# Designing a minibinder against DegU

This site on the transcriptional regulatory protein DegU, from Actinomycetes, posed a problem of mixed chemistry: a largely hydrophobic helical surface bordered by polar and charged side chains, many on loops. A binder had to cover the nonpolar surface while leaving the polar groups access to water or a partner.

Target sequence: MGPINVAVVDDQPLVASAFEMLLADEPDFRVLTGGRTGRDAVRLCREQPVDVLLLDIRMPEMDGVAATREIVRAGPRPRVIVLTTFNVDSYVVEAVSAGAAGFLLKDCEPHELPAAIRAVHAGGAVISPTATTHLFDAYRRGGATPDQPPAGAHRTLSGLSPRELDVLGLIAIGHTNSEVAERLCIAETTVKTHVRNLLTKLGCRDRVALVVLAHAAGLVR

Starting minibinder, 63 residues: PRSPRERRRRARKEEKAEKIMDVIRMNQEVEENPDEEGAEEIKQLLKLLLLMIAAYFAALDAQ

Predicted structure:
Amino acid sequence: MGPINVAVVDDQPLVASAFEMLLADEPDFRVLTGGRTGRDAVRLCREQPVDVLLLDIRMPEMDGVAATREIVRAGPRPRVIVLTTFNVDSYVVEAVSAGAAGFLLKDCEPHELPAAIRAVHAGGAVISPTATTHLFDAYRRGGATPDQPPAGAHRTLSGLSPRELDVLGLIAIGHTNSEVAERLCIAETTVKTHVRNLLTKLGCRDRVALVVLAHAAGLVR
Amino acid sequence: PRSPRERRRRARKEEKAEKIMDVIRMNQEVEENPDEEGAEEIKQLLKLLLLMIAAYFAALDAQ
């Protein structure tokens, strides 16, 4: 039960320092030495025991998508949270494909970042509402005609059991399997079975896709 | 229920976090218009502001 090892990579030293200062006040975090480039991000994840990496998406030389892909391919840790500005549409889709576990705006509310780190470290996925809108638009363009609702979203709500809807709703707001199990008073292994069934029934590749679909279907308000 | 001292500590932590986030937001505004007159000077002032926030709240924690 050690602290959550967190690192920040951003090409602007002021921004990196500000985030590091914000995170240093959390008693359960250990803020590790960060970096300024995507290459730094890959190197420090190899050399330090990073649990959660906060990664700027637009960086010179090696962007955050490329860095995320290399980091995720190298192993299950760290979990990567992409920090980005208001203008996010194409990078967010690519970062999801690369395996990012979370997406937040740099100007989010101060409490959102520590909460996201804890959720992602515990196995959840966190997506800010603005990023969700961009992901939904990209999801729709990737396989659906403009005049039709997403096929998965429509089929999902009508075909899910009440318990599957309960599980999906909690996942969509960032709960881990353990937290879902506590909230619903069921075994974590039962939650894992529900998540697997959700992925199959909804045609979703991963947990992030479930979150996107739940928001697109209006399950989360 | 929380003690008055714990409430003050939590409130100061929240205030510090809000001020740090304000620095981030001001930096984003500067970066949207990097060629405007005074942009570099504002960035230097933001660096100083972040340092002053750190020093101020460190002094409060020492009391």

All structures and binding outcomes here were predicted, and none was measured.

In the starting model, binder helix 1 laid I20 and I24 across a patch formed by target A18, F19, M21 and L22, with polar residues reaching either edge. Helix 2 added L46, L50 and A54 alongside. Each step made changes to the parent, meaning the best design up to that point.

## 1. I42→K and L48→E

With I42→K and L48→E, predicted binding was improved. Neither helix 2 position made a lasting contact with DegU before or after, although binder M21 newly rested against target L22. Charged side chains may suit these positions because they are better solvated than hydrophobic ones, but the contribution of each was unresolved. Both changes were carried forward.

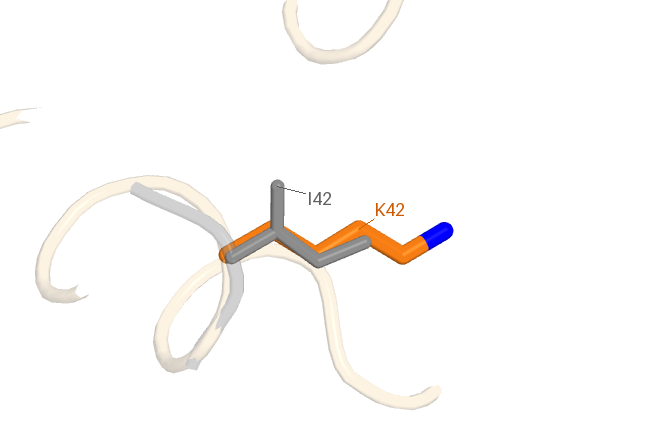
Binder I42→K, old side chain gray and new orange; target residues, blue in close-ups, are too distant to be drawn here. Dashes in these pictures mark polar contacts in a single prediction; some don't hold up in repeat predictions, and the text doesn't count them.

## 2. E18→Q and I24→V

Predicted binding was essentially unchanged by E18→Q and I24→V, so the parent stayed. Glutamine kept the contact with target P110 and removed a negative charge near target E109. The shorter valine still reached target K106 but lost A18 and F19, while binder M21 picked up F19. Gains and losses may have cancelled, or both may have been small.

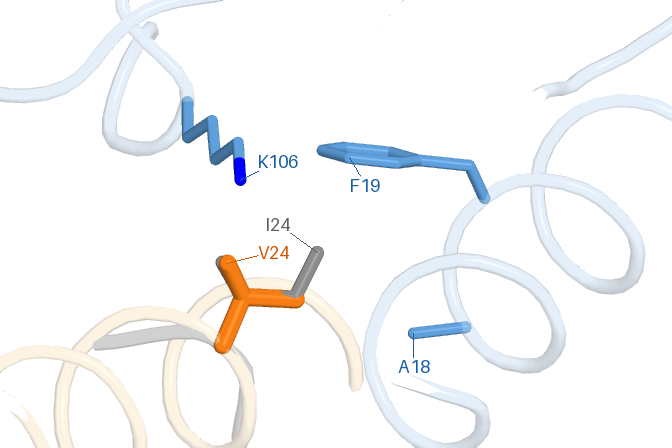
Binder I24→V with target A18, F19 and K106.

## 3. I20→F and Q28→Y

Two aromatic changes in helix 1, I20→F and Q28→Y, greatly reduced predicted binding. Phenylalanine retained target M21 and L22 but lost A18, and binder A54 parted from target M21. Tyrosine lay against target T85, which glutamine had only grazed. A ring at position 20 may have fitted the patch poorly, though the tyrosine could also have been responsible.

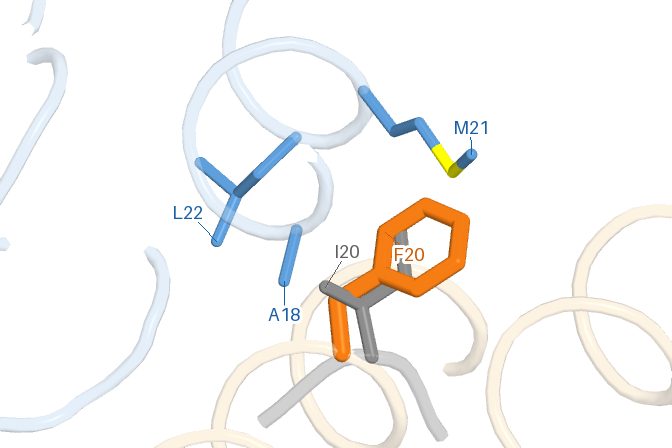
Binder I20→F with target A18, M21 and L22.

## 4. E31→N and A54→L

Predicted binding was sharply reduced by E31→N and A54→L. In the parent, E31 touched target Q12 and the small A54 met target M21. The variant could not be placed reliably on DegU, so its contacts were unknown. Crowding by leucine, where a methyl group had sufficed, was one plausible cause.

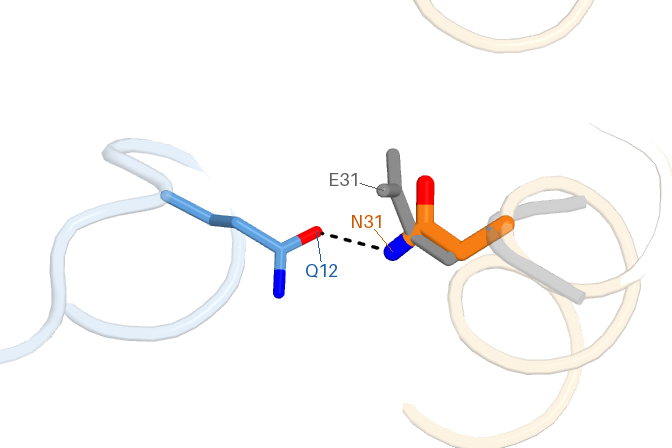
Binder E31→N with target Q12.

## 5. N27→H and L45→M

The changes N27→H and L45→M left predicted binding about the same and were not kept. Asparagine had hydrogen-bonded to target Q12 and touched L14. Histidine lay against target Q12, L14 and V15 without that bond, and binder E31 lost its Q12 contact. Broader packing may have offset the lost polar interaction. Position 45 had no lasting target contact in either form.

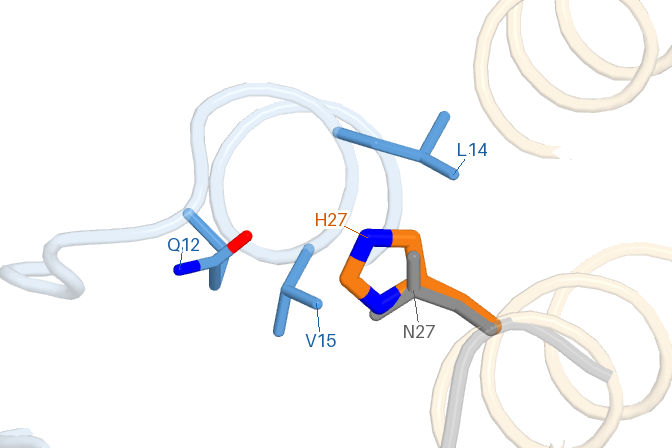
Binder N27→H with target Q12, L14 and V15.

## 6. Q28→W and L50→M

Together, Q28→W and L50→M strongly reduced predicted binding. Binder L50 had spanned target L14, S17, A18 and M21, whereas Q28 had only brushed target T85, K106 and D107. No dependable arrangement emerged for the variant. Flexible methionine may have replaced leucine poorly, or tryptophan may have been too bulky beside the loops.

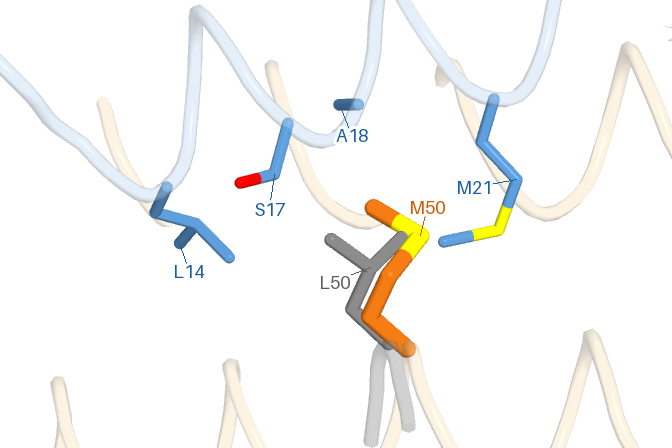
Binder L50→M with target L14, S17, A18 and M21.

## 7. E31→P and E32→D

After E31→P and E32→D, at the end of helix 1, predicted binding was reduced. Position 31 lost target Q12, and position 32 lost its faint contact with target F86. Binder K43 gained a hydrogen bond to Q12, which did not rescue the design. Proline lacks a backbone amide hydrogen and may also have disturbed the helix end.

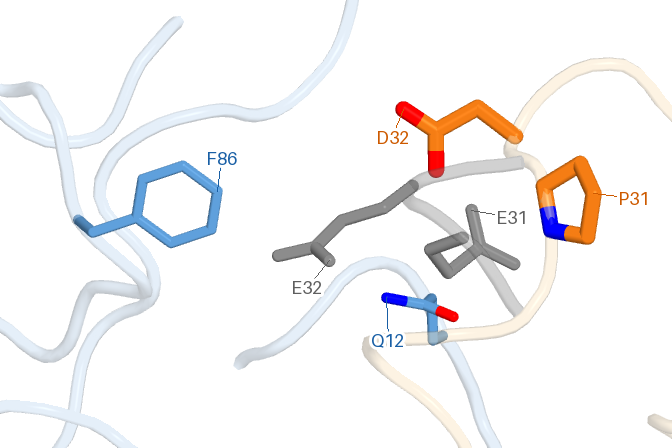
Binder E31→P and E32→D with target Q12 and F86.

## 8. I20→V and N27→Y

Combining I20→V with N27→Y greatly reduced predicted binding. The parent's I20 had covered target A18, M21 and L22, and its N27 had hydrogen-bonded to target Q12. The new complex was too uncertain to interpret. Less hydrophobic bulk at the centre and a large ring at the edge were both possible liabilities.

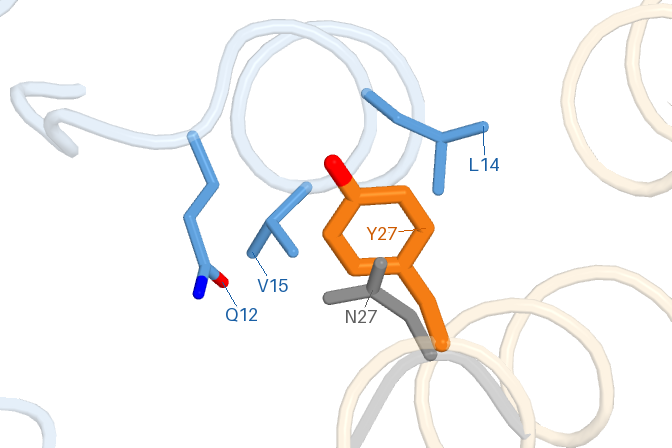
Binder N27→Y with target Q12, L14 and V15.

## 9. E31→D and K47→E

Predicted binding was improved by E31→D and K47→E. Aspartate hydrogen-bonded to target Q12, which the longer glutamate had merely rested against, and binder K43 also bonded to Q12. On helix 2, E47 settled against target L14, which lysine had scarcely reached.

The shorter acid may have positioned its carboxylate better for the Q12 amide, while the methylene groups of E47 could offer leucine some nonpolar surface. Neither change was tested alone, and both entered the new parent.

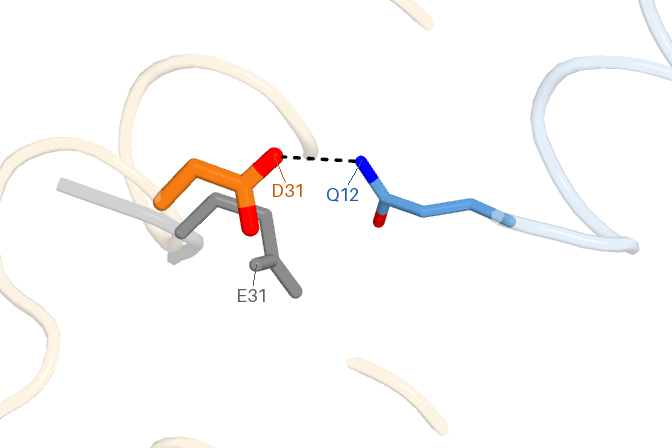
Binder E31→D with target Q12.

## 10. N27→Y and Q28→L

The neighbouring changes N27→Y and Q28→L reduced predicted binding. Tyrosine touched target Q12, L14 and V15 but lacked asparagine's hydrogen bond. Position 28, which in this parent leaned on target T85 and D107, switched to K106. Binder K43 lost its bond to Q12, and binder L46 and L50 both left L14, suggesting that the large ring had displaced helix 2.

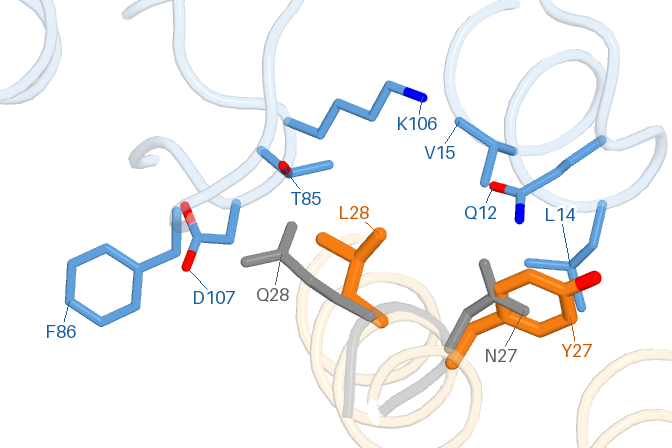
Binder N27→Y and Q28→L with target Q12, L14, V15, T85, F86, K106 and D107.

## 11. R12→H and M52→R

With R12→H and M52→R, predicted binding was effectively unchanged, and the parent was retained. These positions, one on each binder helix, made no persistent contact with DegU before or after, which probably explained their tolerance of altered charge.

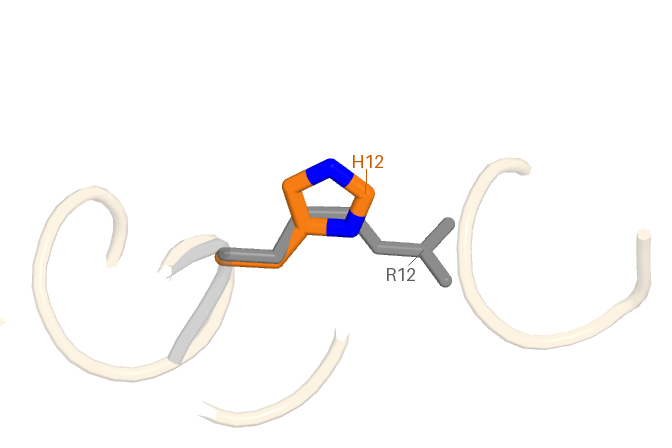
Binder R12→H, with no target residue near enough to be drawn.

## 12. K13→R and A54→V

Predicted binding was reduced by K13→R and A54→V. Lysine had lain against target D25 and formed a salt bridge with E26, but arginine only skimmed D25. Valine still touched target M21, while binder M21 lost target L22. Keeping the positive charge had not preserved the salt bridge, and either that loss or the extra bulk at position 54 may have mattered.

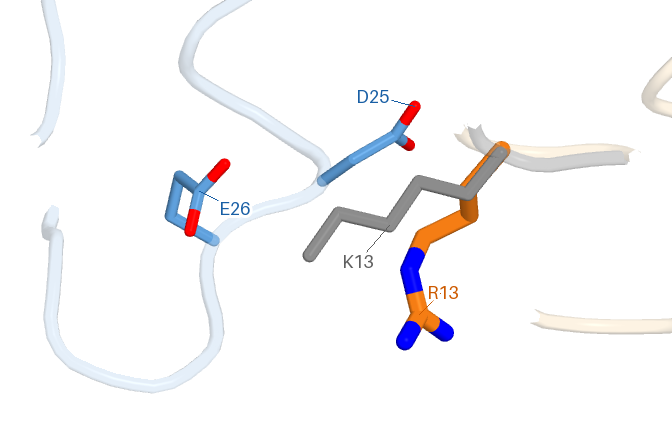
Binder K13→R with target D25 and E26.

## 13. I20→V and I24→V

Shortening two isoleucines, I20→V and I24→V, reduced predicted binding. Position 20 lost target M21, and position 24 lost target A18 and F19. Binder M21 reached F19, but binder L46 and L50 came away from target L14. Because I24→V had been tolerated in step 2, in a different background, the likelier cause was I20→V or the combined loss of hydrophobic volume.

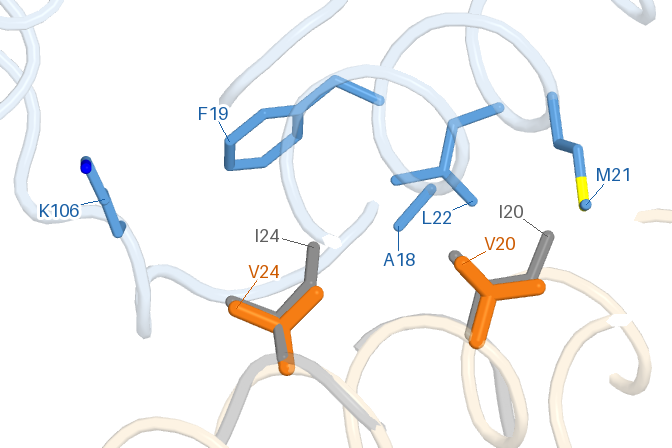
Binder I20→V and I24→V with target A18, F19, M21, L22 and K106.

## 14. K16→N and E47→N

The pair K16→N and E47→N severely reduced predicted binding. In the parent, K16 formed a salt bridge with target D25, and E47 touched target L14. The variant had no reliable placement. Asparagine is short and neutral, so it could not have supplied the ion pair and probably offered L14 less nonpolar surface.

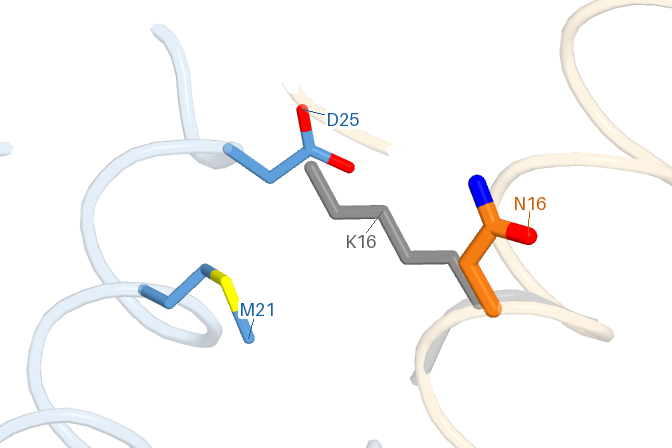
Binder K16→N with target M21 and D25.

## 15. I24→Q and E32→M

With I24→Q and E32→M, predicted binding was greatly reduced. Binder I24 had sat against target A18, F19 and K106, while E32 had hardly reached target F86. Although the variant's binding geometry was uncertain, the cost of burying a polar amide on the hydrophobic patch was a reasonable explanation.

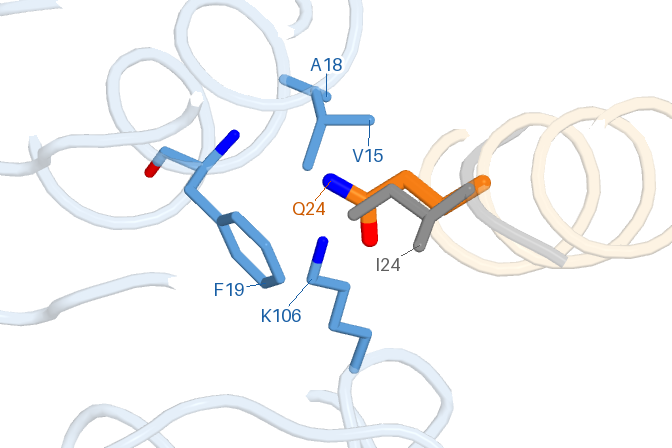
Binder I24→Q, with the variant overlaid on the parent's pose, beside target V15, A18, F19 and K106.

## 16. K16→T and K43→S

Replacing two lysines, K16→T and K43→S, strongly reduced predicted binding. Neither short side chain held a target contact, so the salt bridge to target D25 and a hydrogen bond to target Q12 disappeared. Binder L46 also left target L14. Binder F57 and D61 now lay near D25, the latter bringing two negative charges together. That repulsion may have compounded the losses at both edges.

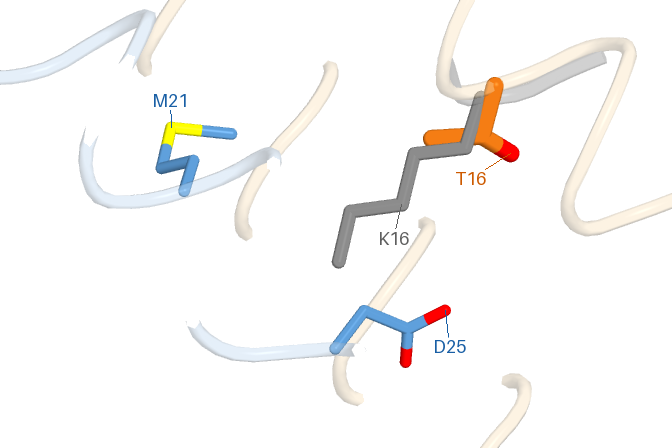
Binder K16→T with target M21 and D25.

## 17. K16→F and E18→F

Predicted binding was sharply reduced by K16→F and E18→F. Binder K16 had paired with target D25, and E18 had touched target P110 near E109. No trustworthy contacts could be read for the variant. As in steps 14 and 16, the result suggested that D25 needed its lysine partner, though a second change was present each time.

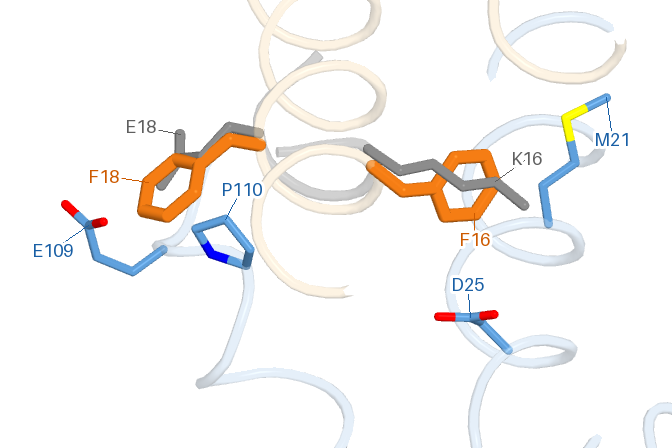
Binder K16→F and E18→F with target M21, D25, E109 and P110.

## 18. A17→W and R25→I

The changes A17→W and R25→I greatly reduced predicted binding. Alanine had touched target P110, and tryptophan additionally reached target L22, L113 and P114. However, binder M21 lost target L22, C108 and P110. Isoleucine kept target D107 but lost arginine's hydrogen bond to the C108 backbone. The indole may have gained its contacts by displacing a useful neighbour, and the missing bond may have added to the cost.

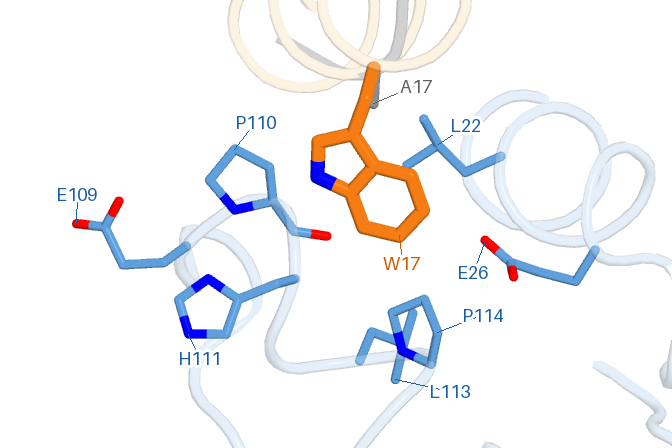
Binder A17→W with target L22, E26, E109, P110, H111, L113 and P114.

## What this target wants from a binder

The best design was the parent made in step 9, carrying I42→K, L48→E, E31→D and K47→E. Its predicted binding was greatly improved over the start, and its interface was modelled with confidence.

Final sequence: PRSPRERRRRARKEEKAEKIMDVIRMNQEVDENPDEEGAEEKKQLLEELLLMIAAYFAALDAQ

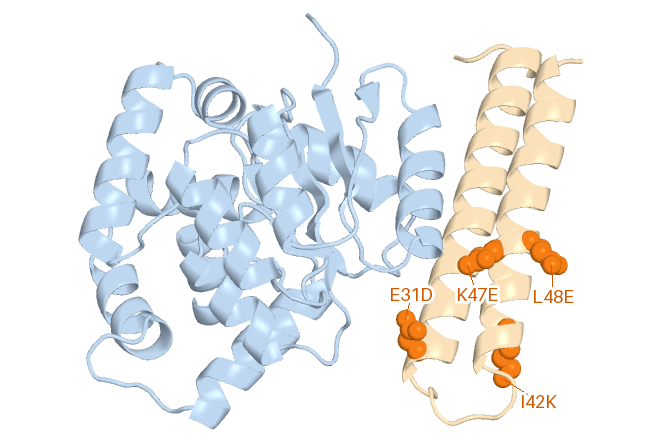
The final complex, with DegU pale blue, the binder pale orange and side chains that differ from the start as orange spheres.

The predictions favored a closely fitted aliphatic centre. Binder I20, M21 and I24 covered the patch from target A18 to L22, while binder L46, E47, L50 and A54 lined the stretch from target L14 to M21. Designs fared best with isoleucine at position 20, a nonpolar branched residue at 24, leucine at 50 and alanine at 17 and 54.

At the edges, the predictions favored polar partners of suitable length: binder K13 and K16 for target E26 and D25, binder R25 for the backbone of target C108, and binder N27, D31 and K43 around target Q12. Histidine was tolerated at position 27. Away from the interface, charged residues were favored at binder positions 42 and 48.

Because changes came in pairs, these preferences for single positions remained inferences. The predictions argued against removing binder K16, making position 24 polar, shortening both central isoleucines, placing proline at 31, or introducing large aromatic rings at 17, 20, 27 or 28.